The starting design is a 64-residue minibinder that lays two helices against a ribonuclease PIN domain-containing protein from unclassified Candidatus Bathyarchaeota. Every structure and outcome here is a computational prediction, and none has been tested experimentally.

Target sequence: MLILDASAFIMGYEPSNIKTKQFSVPSVLRELIPESTPWIRFMIALEGCLLQVQAPTESYLKEVEKASVKVGEGKKLSDTDRDILALALELKDRGKEPVIVSDDYSIQNIAESKGIRYISLSTLGIRYLLKRTLYCPACYRRYPSSYISETCRVCGTKLRRRTTRKTLATRGEKGE

Starting binder: SPTYEEKISRLQALIDELERMLAKAEKKGDEDSARQVDMLIVVASKFKHRVERLNEEALAAAAQ

The site is mostly one target helix, which presents hydrophobic Ile40, Met43 and Ile44 along with Thr37, Arg41, Glu47 and Gly48. The binder's first helix meets it from Lys7 to Met21, and the second from about Leu40 to Val51. Each candidate is built on, and compared with, the best design so far.

First comes Leu18→Ala, in the binder's first helix, where the leucine rests against target Ile40. Computed binding drops sharply, and no reliable pose emerges. Alanine is probably too short to cover that hydrophobic side chain.

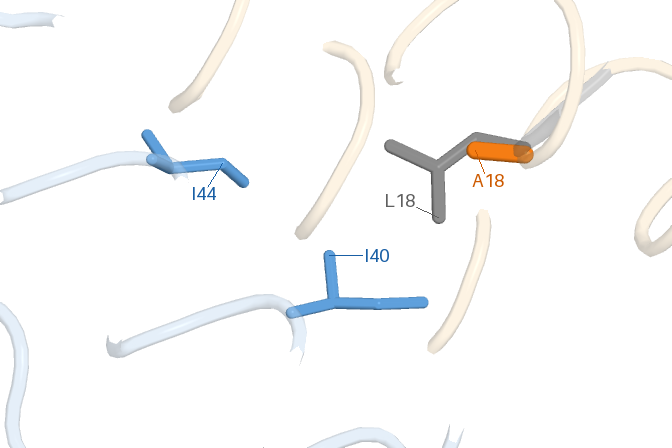
Leu18→Ala near target Ile40 and Ile44, with the old side chain in gray, the new one in orange and target residues in blue. The close-ups each come from a single predicted structure, whose polar contacts are dashed; the text counts only contacts that most of the models share.

Arg50→Ile replaces a second-helix arginine that hydrogen-bonds to the backbone of target Gly48. This candidate ranks worse, and its placement is uncertain. An isoleucine side chain cannot donate that hydrogen bond, which may explain the loss.

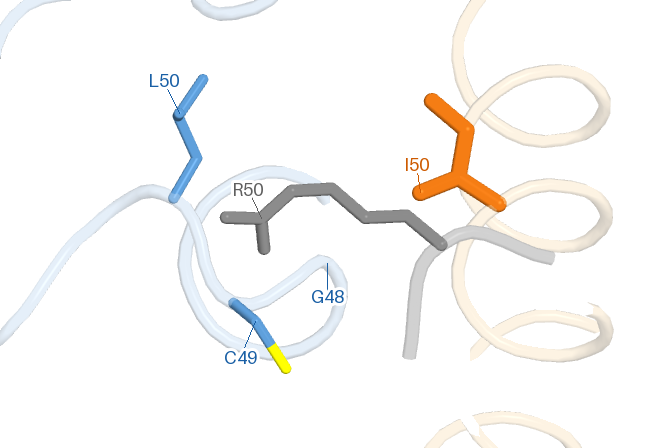
Arg50→Ile beside target Gly48, Cys49 and Leu50.

The next candidate combines Arg10→Gln, Leu11→Asp and Leu40→Ile. Arg10 forms a salt bridge with target Glu47, Leu11 lies against target Ile44 and Glu47, and Leu40 contacts target Thr37 and Arg41. The set is predicted to be strongly deleterious, with no dependable pose. Aspartate between a hydrophobic residue and another acid is a likely culprit, though the mutations cannot be separated.

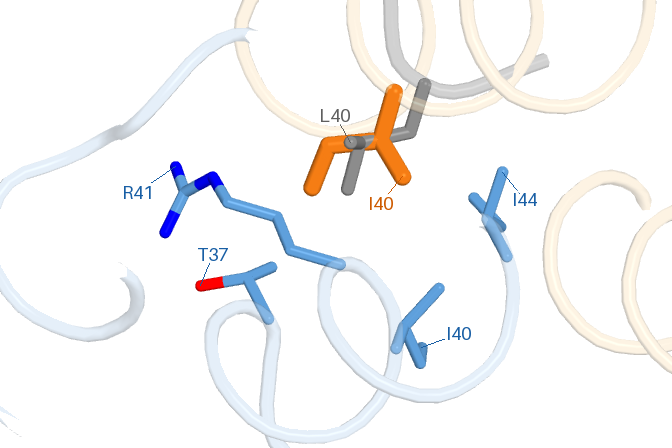
Leu40→Ile with target Thr37, Ile40, Arg41 and Ile44.

Tyr4→Leu, Leu11→Lys and Gln36→Leu change that same Leu11 plus two peripheral residues: Tyr4 grazes target Cys49, and Gln36 only just reaches target Arg41. The candidate ranks far worse and cannot be placed with confidence. Burying lysine against target Ile44 could be costly, but the other mutations may contribute.

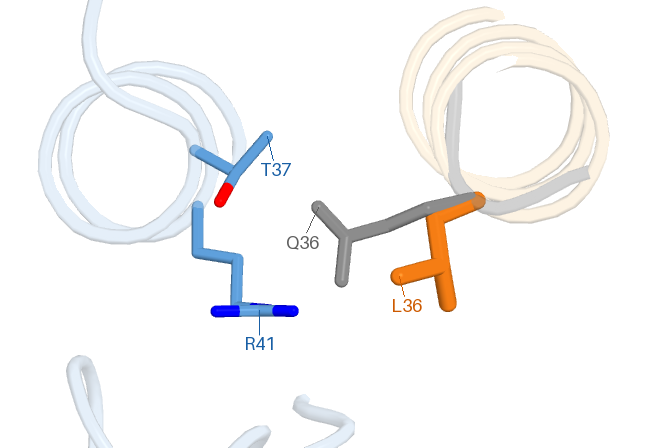
Gln36→Leu near target Thr37 and Arg41.

Tyr4→Ile alters only the first-helix residue that brushes target Cys49. Computed binding goes down, and the pose becomes uncertain. So faint an original contact does not readily explain this.

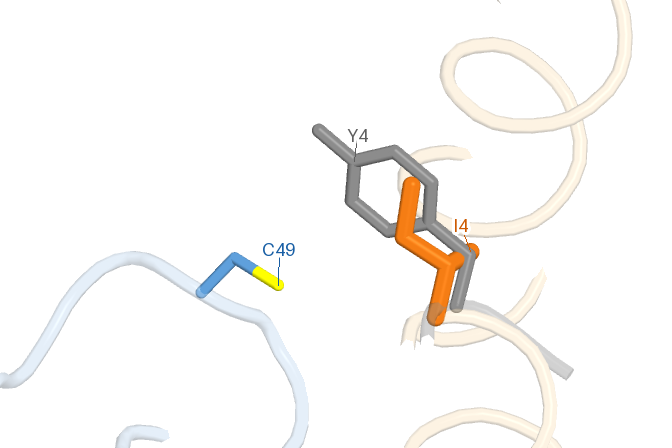
Tyr4→Ile next to target Cys49.

Leu14→Met, Ala44→Gly and Arg50→Ser come together. Binder Leu14 covers target Met43 and Ile44, binder Ala44 also meets that isoleucine, and Arg50 bonds to the target backbone. The result ranks worse, without a well-defined complex. Glycine may loosen the helix and serine may fall short of target Gly48, although neither effect is isolated.

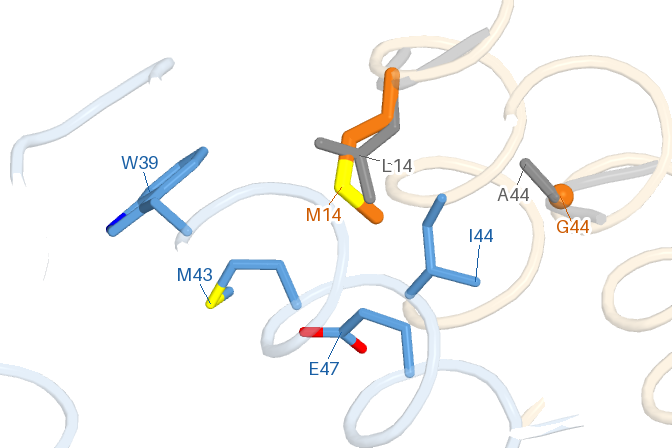
Leu14→Met and Ala44→Gly with target Trp39, Met43, Ile44 and Glu47.

Ala44→Arg puts a long, charged side chain where the second helix has just a methyl group against target Ile44. Computed binding falls steeply. No trustworthy pose remains, plausibly because arginine has too little room.

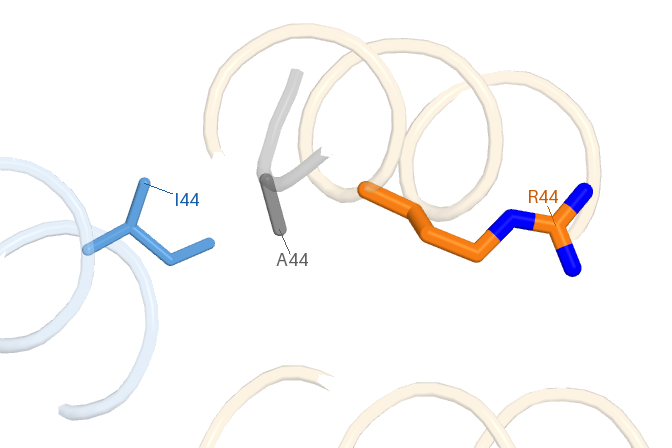
Binder Ala44→Arg opposite target Ile44.

Ala44→Leu offers the same target isoleucine a larger hydrophobic partner. It ranks far worse too, again with no clear placement. Taken with arginine, this suggests a size limit where the binder and target helices approach closely.

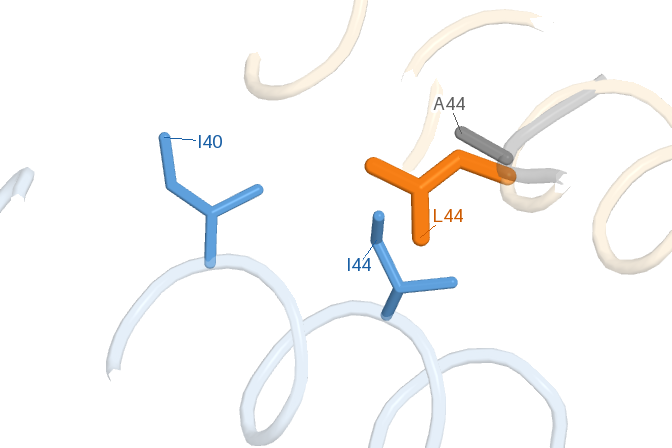
Binder Ala44→Leu with target Ile40 and Ile44.

Gln36→Glu turns the second-helix amide that skims target Arg41 into an acid. The mutation is predicted to be strongly beneficial and is carried forward. Glu36 forms salt bridges with target Arg41 and Arg165, and both touches and hydrogen-bonds to target Thr37. With little change in shape, the added negative charge seems to make a passing contact into an anchor.

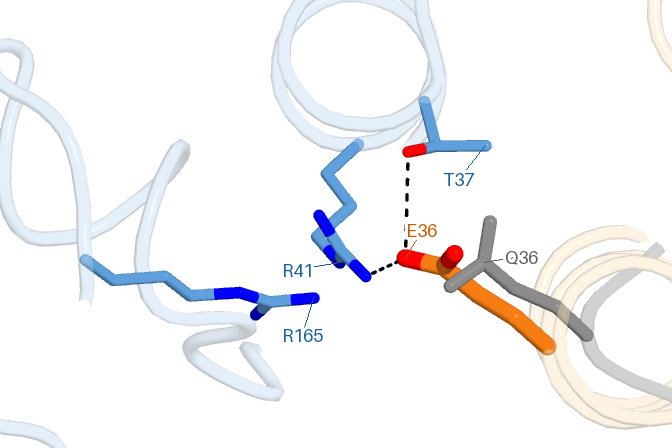
Gln36→Glu with target Thr37, Arg41 and Arg165.

On that Glu36 background, Tyr4→Arg replaces the ring that lightly touches target Cys49. Computed binding goes down a long way. Arg4 makes no lasting contact with the target, and the contacts alone do not account for so large an effect.

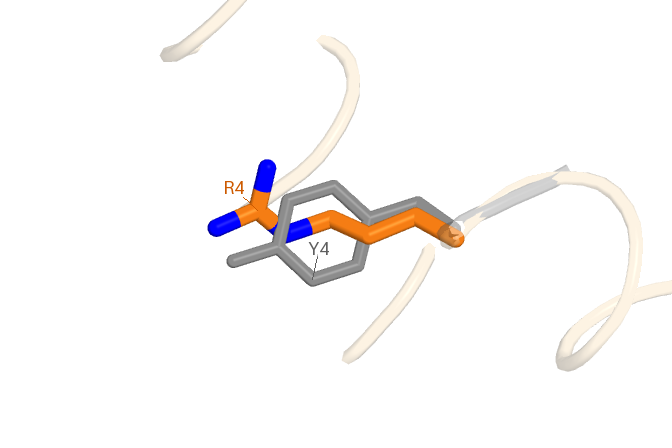
Tyr4→Arg, with no target residue close enough to be drawn.

Arg10→Tyr, Leu40→Glu and Arg50→Trp change, respectively, the partners of target Glu47, of target Thr37 and Arg41, and of the target Gly48 backbone. This combination ranks far below the best design so far and has no reliable pose. A lost salt bridge, lost hydrophobic packing and a disturbed hydrogen bond could each play a part.

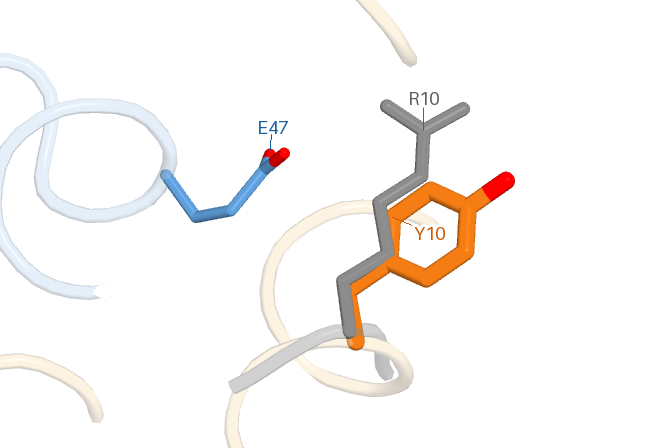
Arg10→Tyr beside target Glu47.

Leu40→Lys acts alone on the binder leucine lying against target Thr37 and Arg41. It is predicted to be highly deleterious, leaving the binder's position unresolved. Lysine probably gives up nonpolar packing while bringing positive charge close to the target arginine.

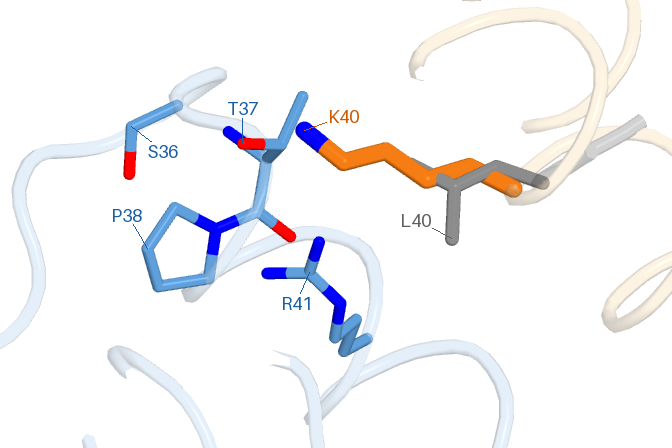
Leu40→Lys with target Ser36, Thr37, Pro38 and Arg41.

Leu14→Asp swaps out the first-helix leucine over target Met43 and Ile44. Computed binding plunges, and no convincing complex forms. A short carboxylate would presumably have to shed water here with no polar partner to compensate.

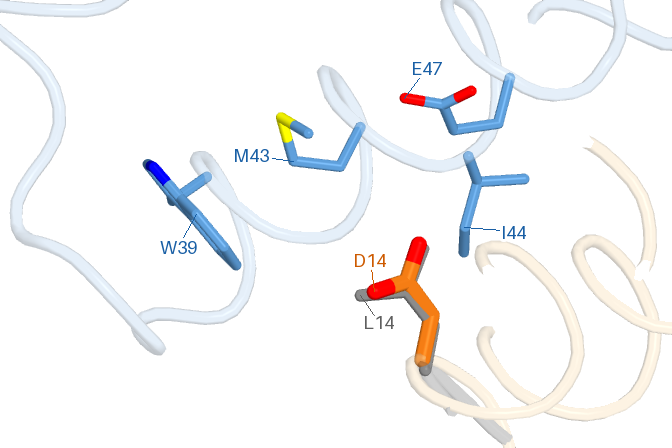
Leu14→Asp with target Trp39, Met43, Ile44 and Glu47.

Further along that helix, Met21→Ala trims a side chain that touches target Ile40. The candidate ranks worse. Ala21 has no persistent target contact, and binder Leu14 also loses its contact with target Ile44, so methionine may help seat the helix as a whole.

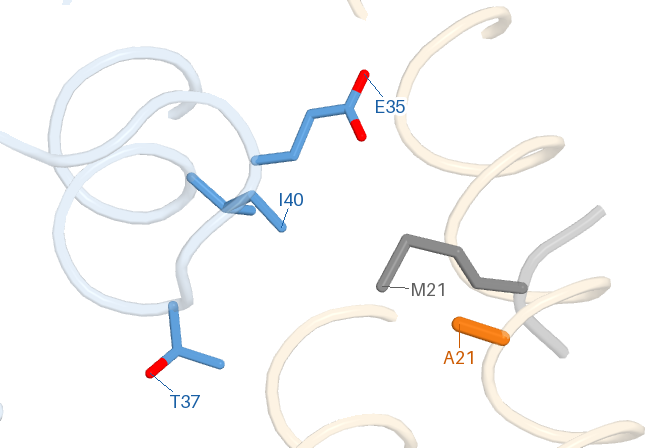
Met21→Ala near target Glu35, Thr37 and Ile40.

Tyr4→Phe removes only the hydroxyl from the ring at the edge of target Cys49. The change is predicted to be neutral and is not kept. Phe4 settles against that cysteine. Since isoleucine and arginine both fare worse here, the aromatic ring appears to matter more than the hydroxyl.

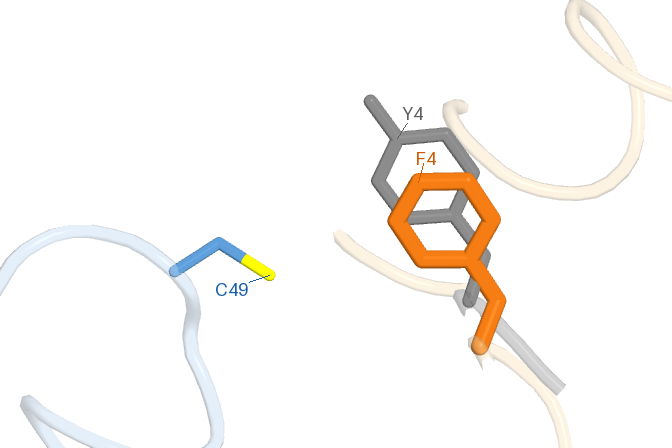
Tyr4→Phe next to target Cys49.

Val51→Asn introduces a polar amide where the second helix rests on target Gly48. Computed binding is much lower. Asn51 merely grazes target Glu47, while binder Lys7 loses its salt bridge to that glutamate and its contact with target Cys49. Target Ile44 loses binder Leu11 and picks up binder Leu40. Valine's fit over the glycine likely helps keep the wider interface aligned.

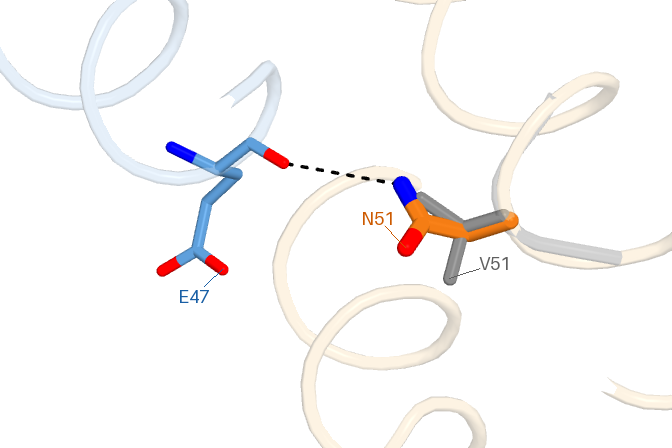
Val51→Asn near target Glu47.

Leu11→Tyr puts an aromatic ring in place of the first-helix leucine against target Ile44 and Glu47. It ranks far worse, with no dependable pose, perhaps because the ring is too bulky for a snug, largely nonpolar space.

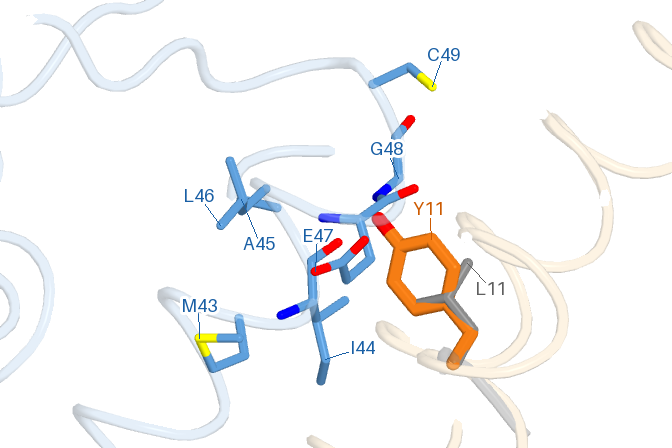
Leu11→Tyr with target Met43, Ile44, Glu47 and Gly48.

Glu17→Leu replaces a first-helix acid that sits close to target Glu35. Computed binding goes up, and Leu17 joins Glu36 in the best design so far. The leucine lies against target Glu35 and Ile40, and binder Leu14 now reaches target Trp39. The gain probably reflects both relief of charge repulsion and better cover of the hydrophobic patch.

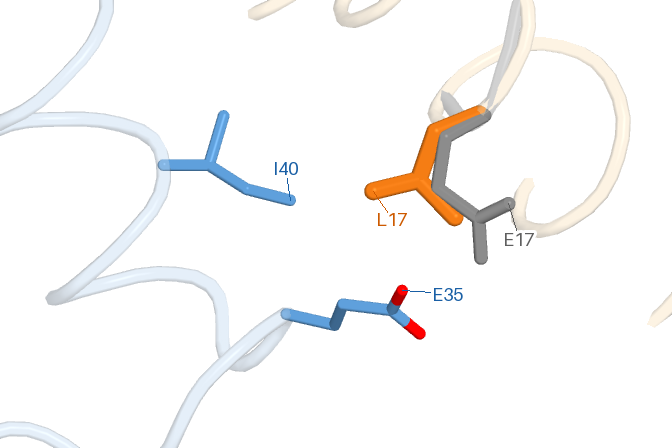
Glu17→Leu with target Glu35 and Ile40.

Leu14→Ile, Met39→His and Phe47→Val are made together. Binder Leu14 touches target Trp39, Met43 and Ile44. On the binder's second helix, Met39 has no regular partner on the target, and Phe47 spans target Ser16, Ile44, Gly48 and Leu50. The set ranks better and is kept. The binder settles into a somewhat different position: His39 touches and hydrogen-bonds to target Glu14, Ile14 retains target Met43 and Ile44, and Val47 retains target Ile44 and Gly48. Binder Lys7 loses a hydrogen bond to the backbone of target Leu46. The new polar contact may help, but no single mutation can take the credit.

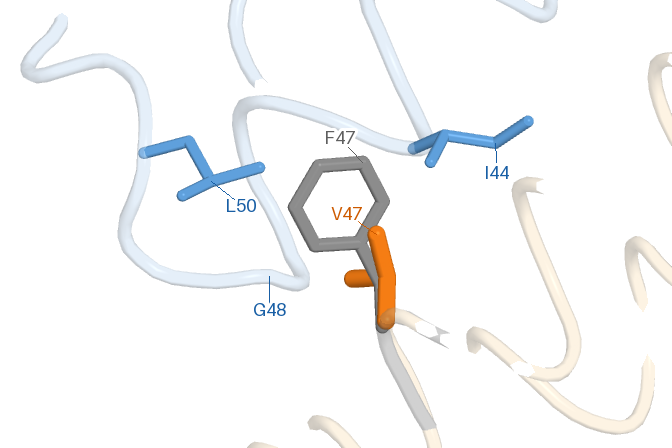
Binder Phe47→Val with target Ile44, Gly48 and Leu50.

The best design overall carries Leu14→Ile, Glu17→Leu, Gln36→Glu, Met39→His and Phe47→Val. It ranks far better than the start and has a confidently predicted interface.

Final binder: SPTYEEKISRLQAIIDLLERMLAKAEKKGDEDSAREVDHLIVVASKVKHRVERLNEEALAAAAQ

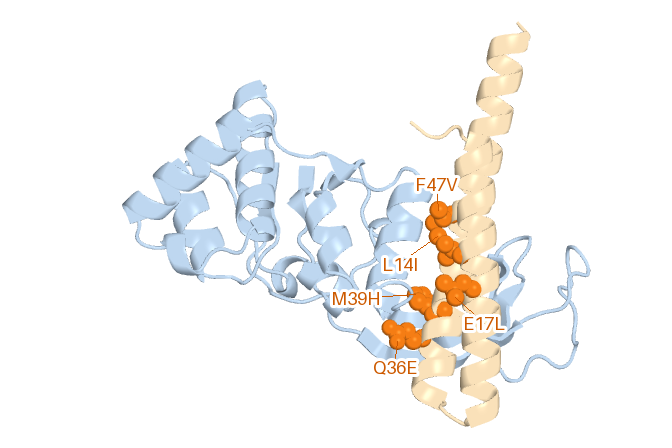
The final complex, with the target in pale blue, the binder in pale orange and side chains that differ from the start as orange spheres.

For this target, the predictions favor medium-sized hydrophobic side chains at binder positions 11, 14, 17, 18 and 21, covering target Ile40, Met43 and Ile44. On the second helix they favor leucine at 40, a small alanine at 44 and valine at 51, with Val47 and His39 supported only in combination with Ile14. Around that core they favor complementary polar groups: Glu36 facing target Arg41, Lys7 and Arg10 facing target Glu47, and Arg50 reaching the target Gly48 backbone. An aromatic ring is preferred at binder position 4. The predictions disfavor charges within the hydrophobic patch, extra bulk at binder positions 11 and 44, shortened side chains at 18 and 21, and an acid beside target Glu35.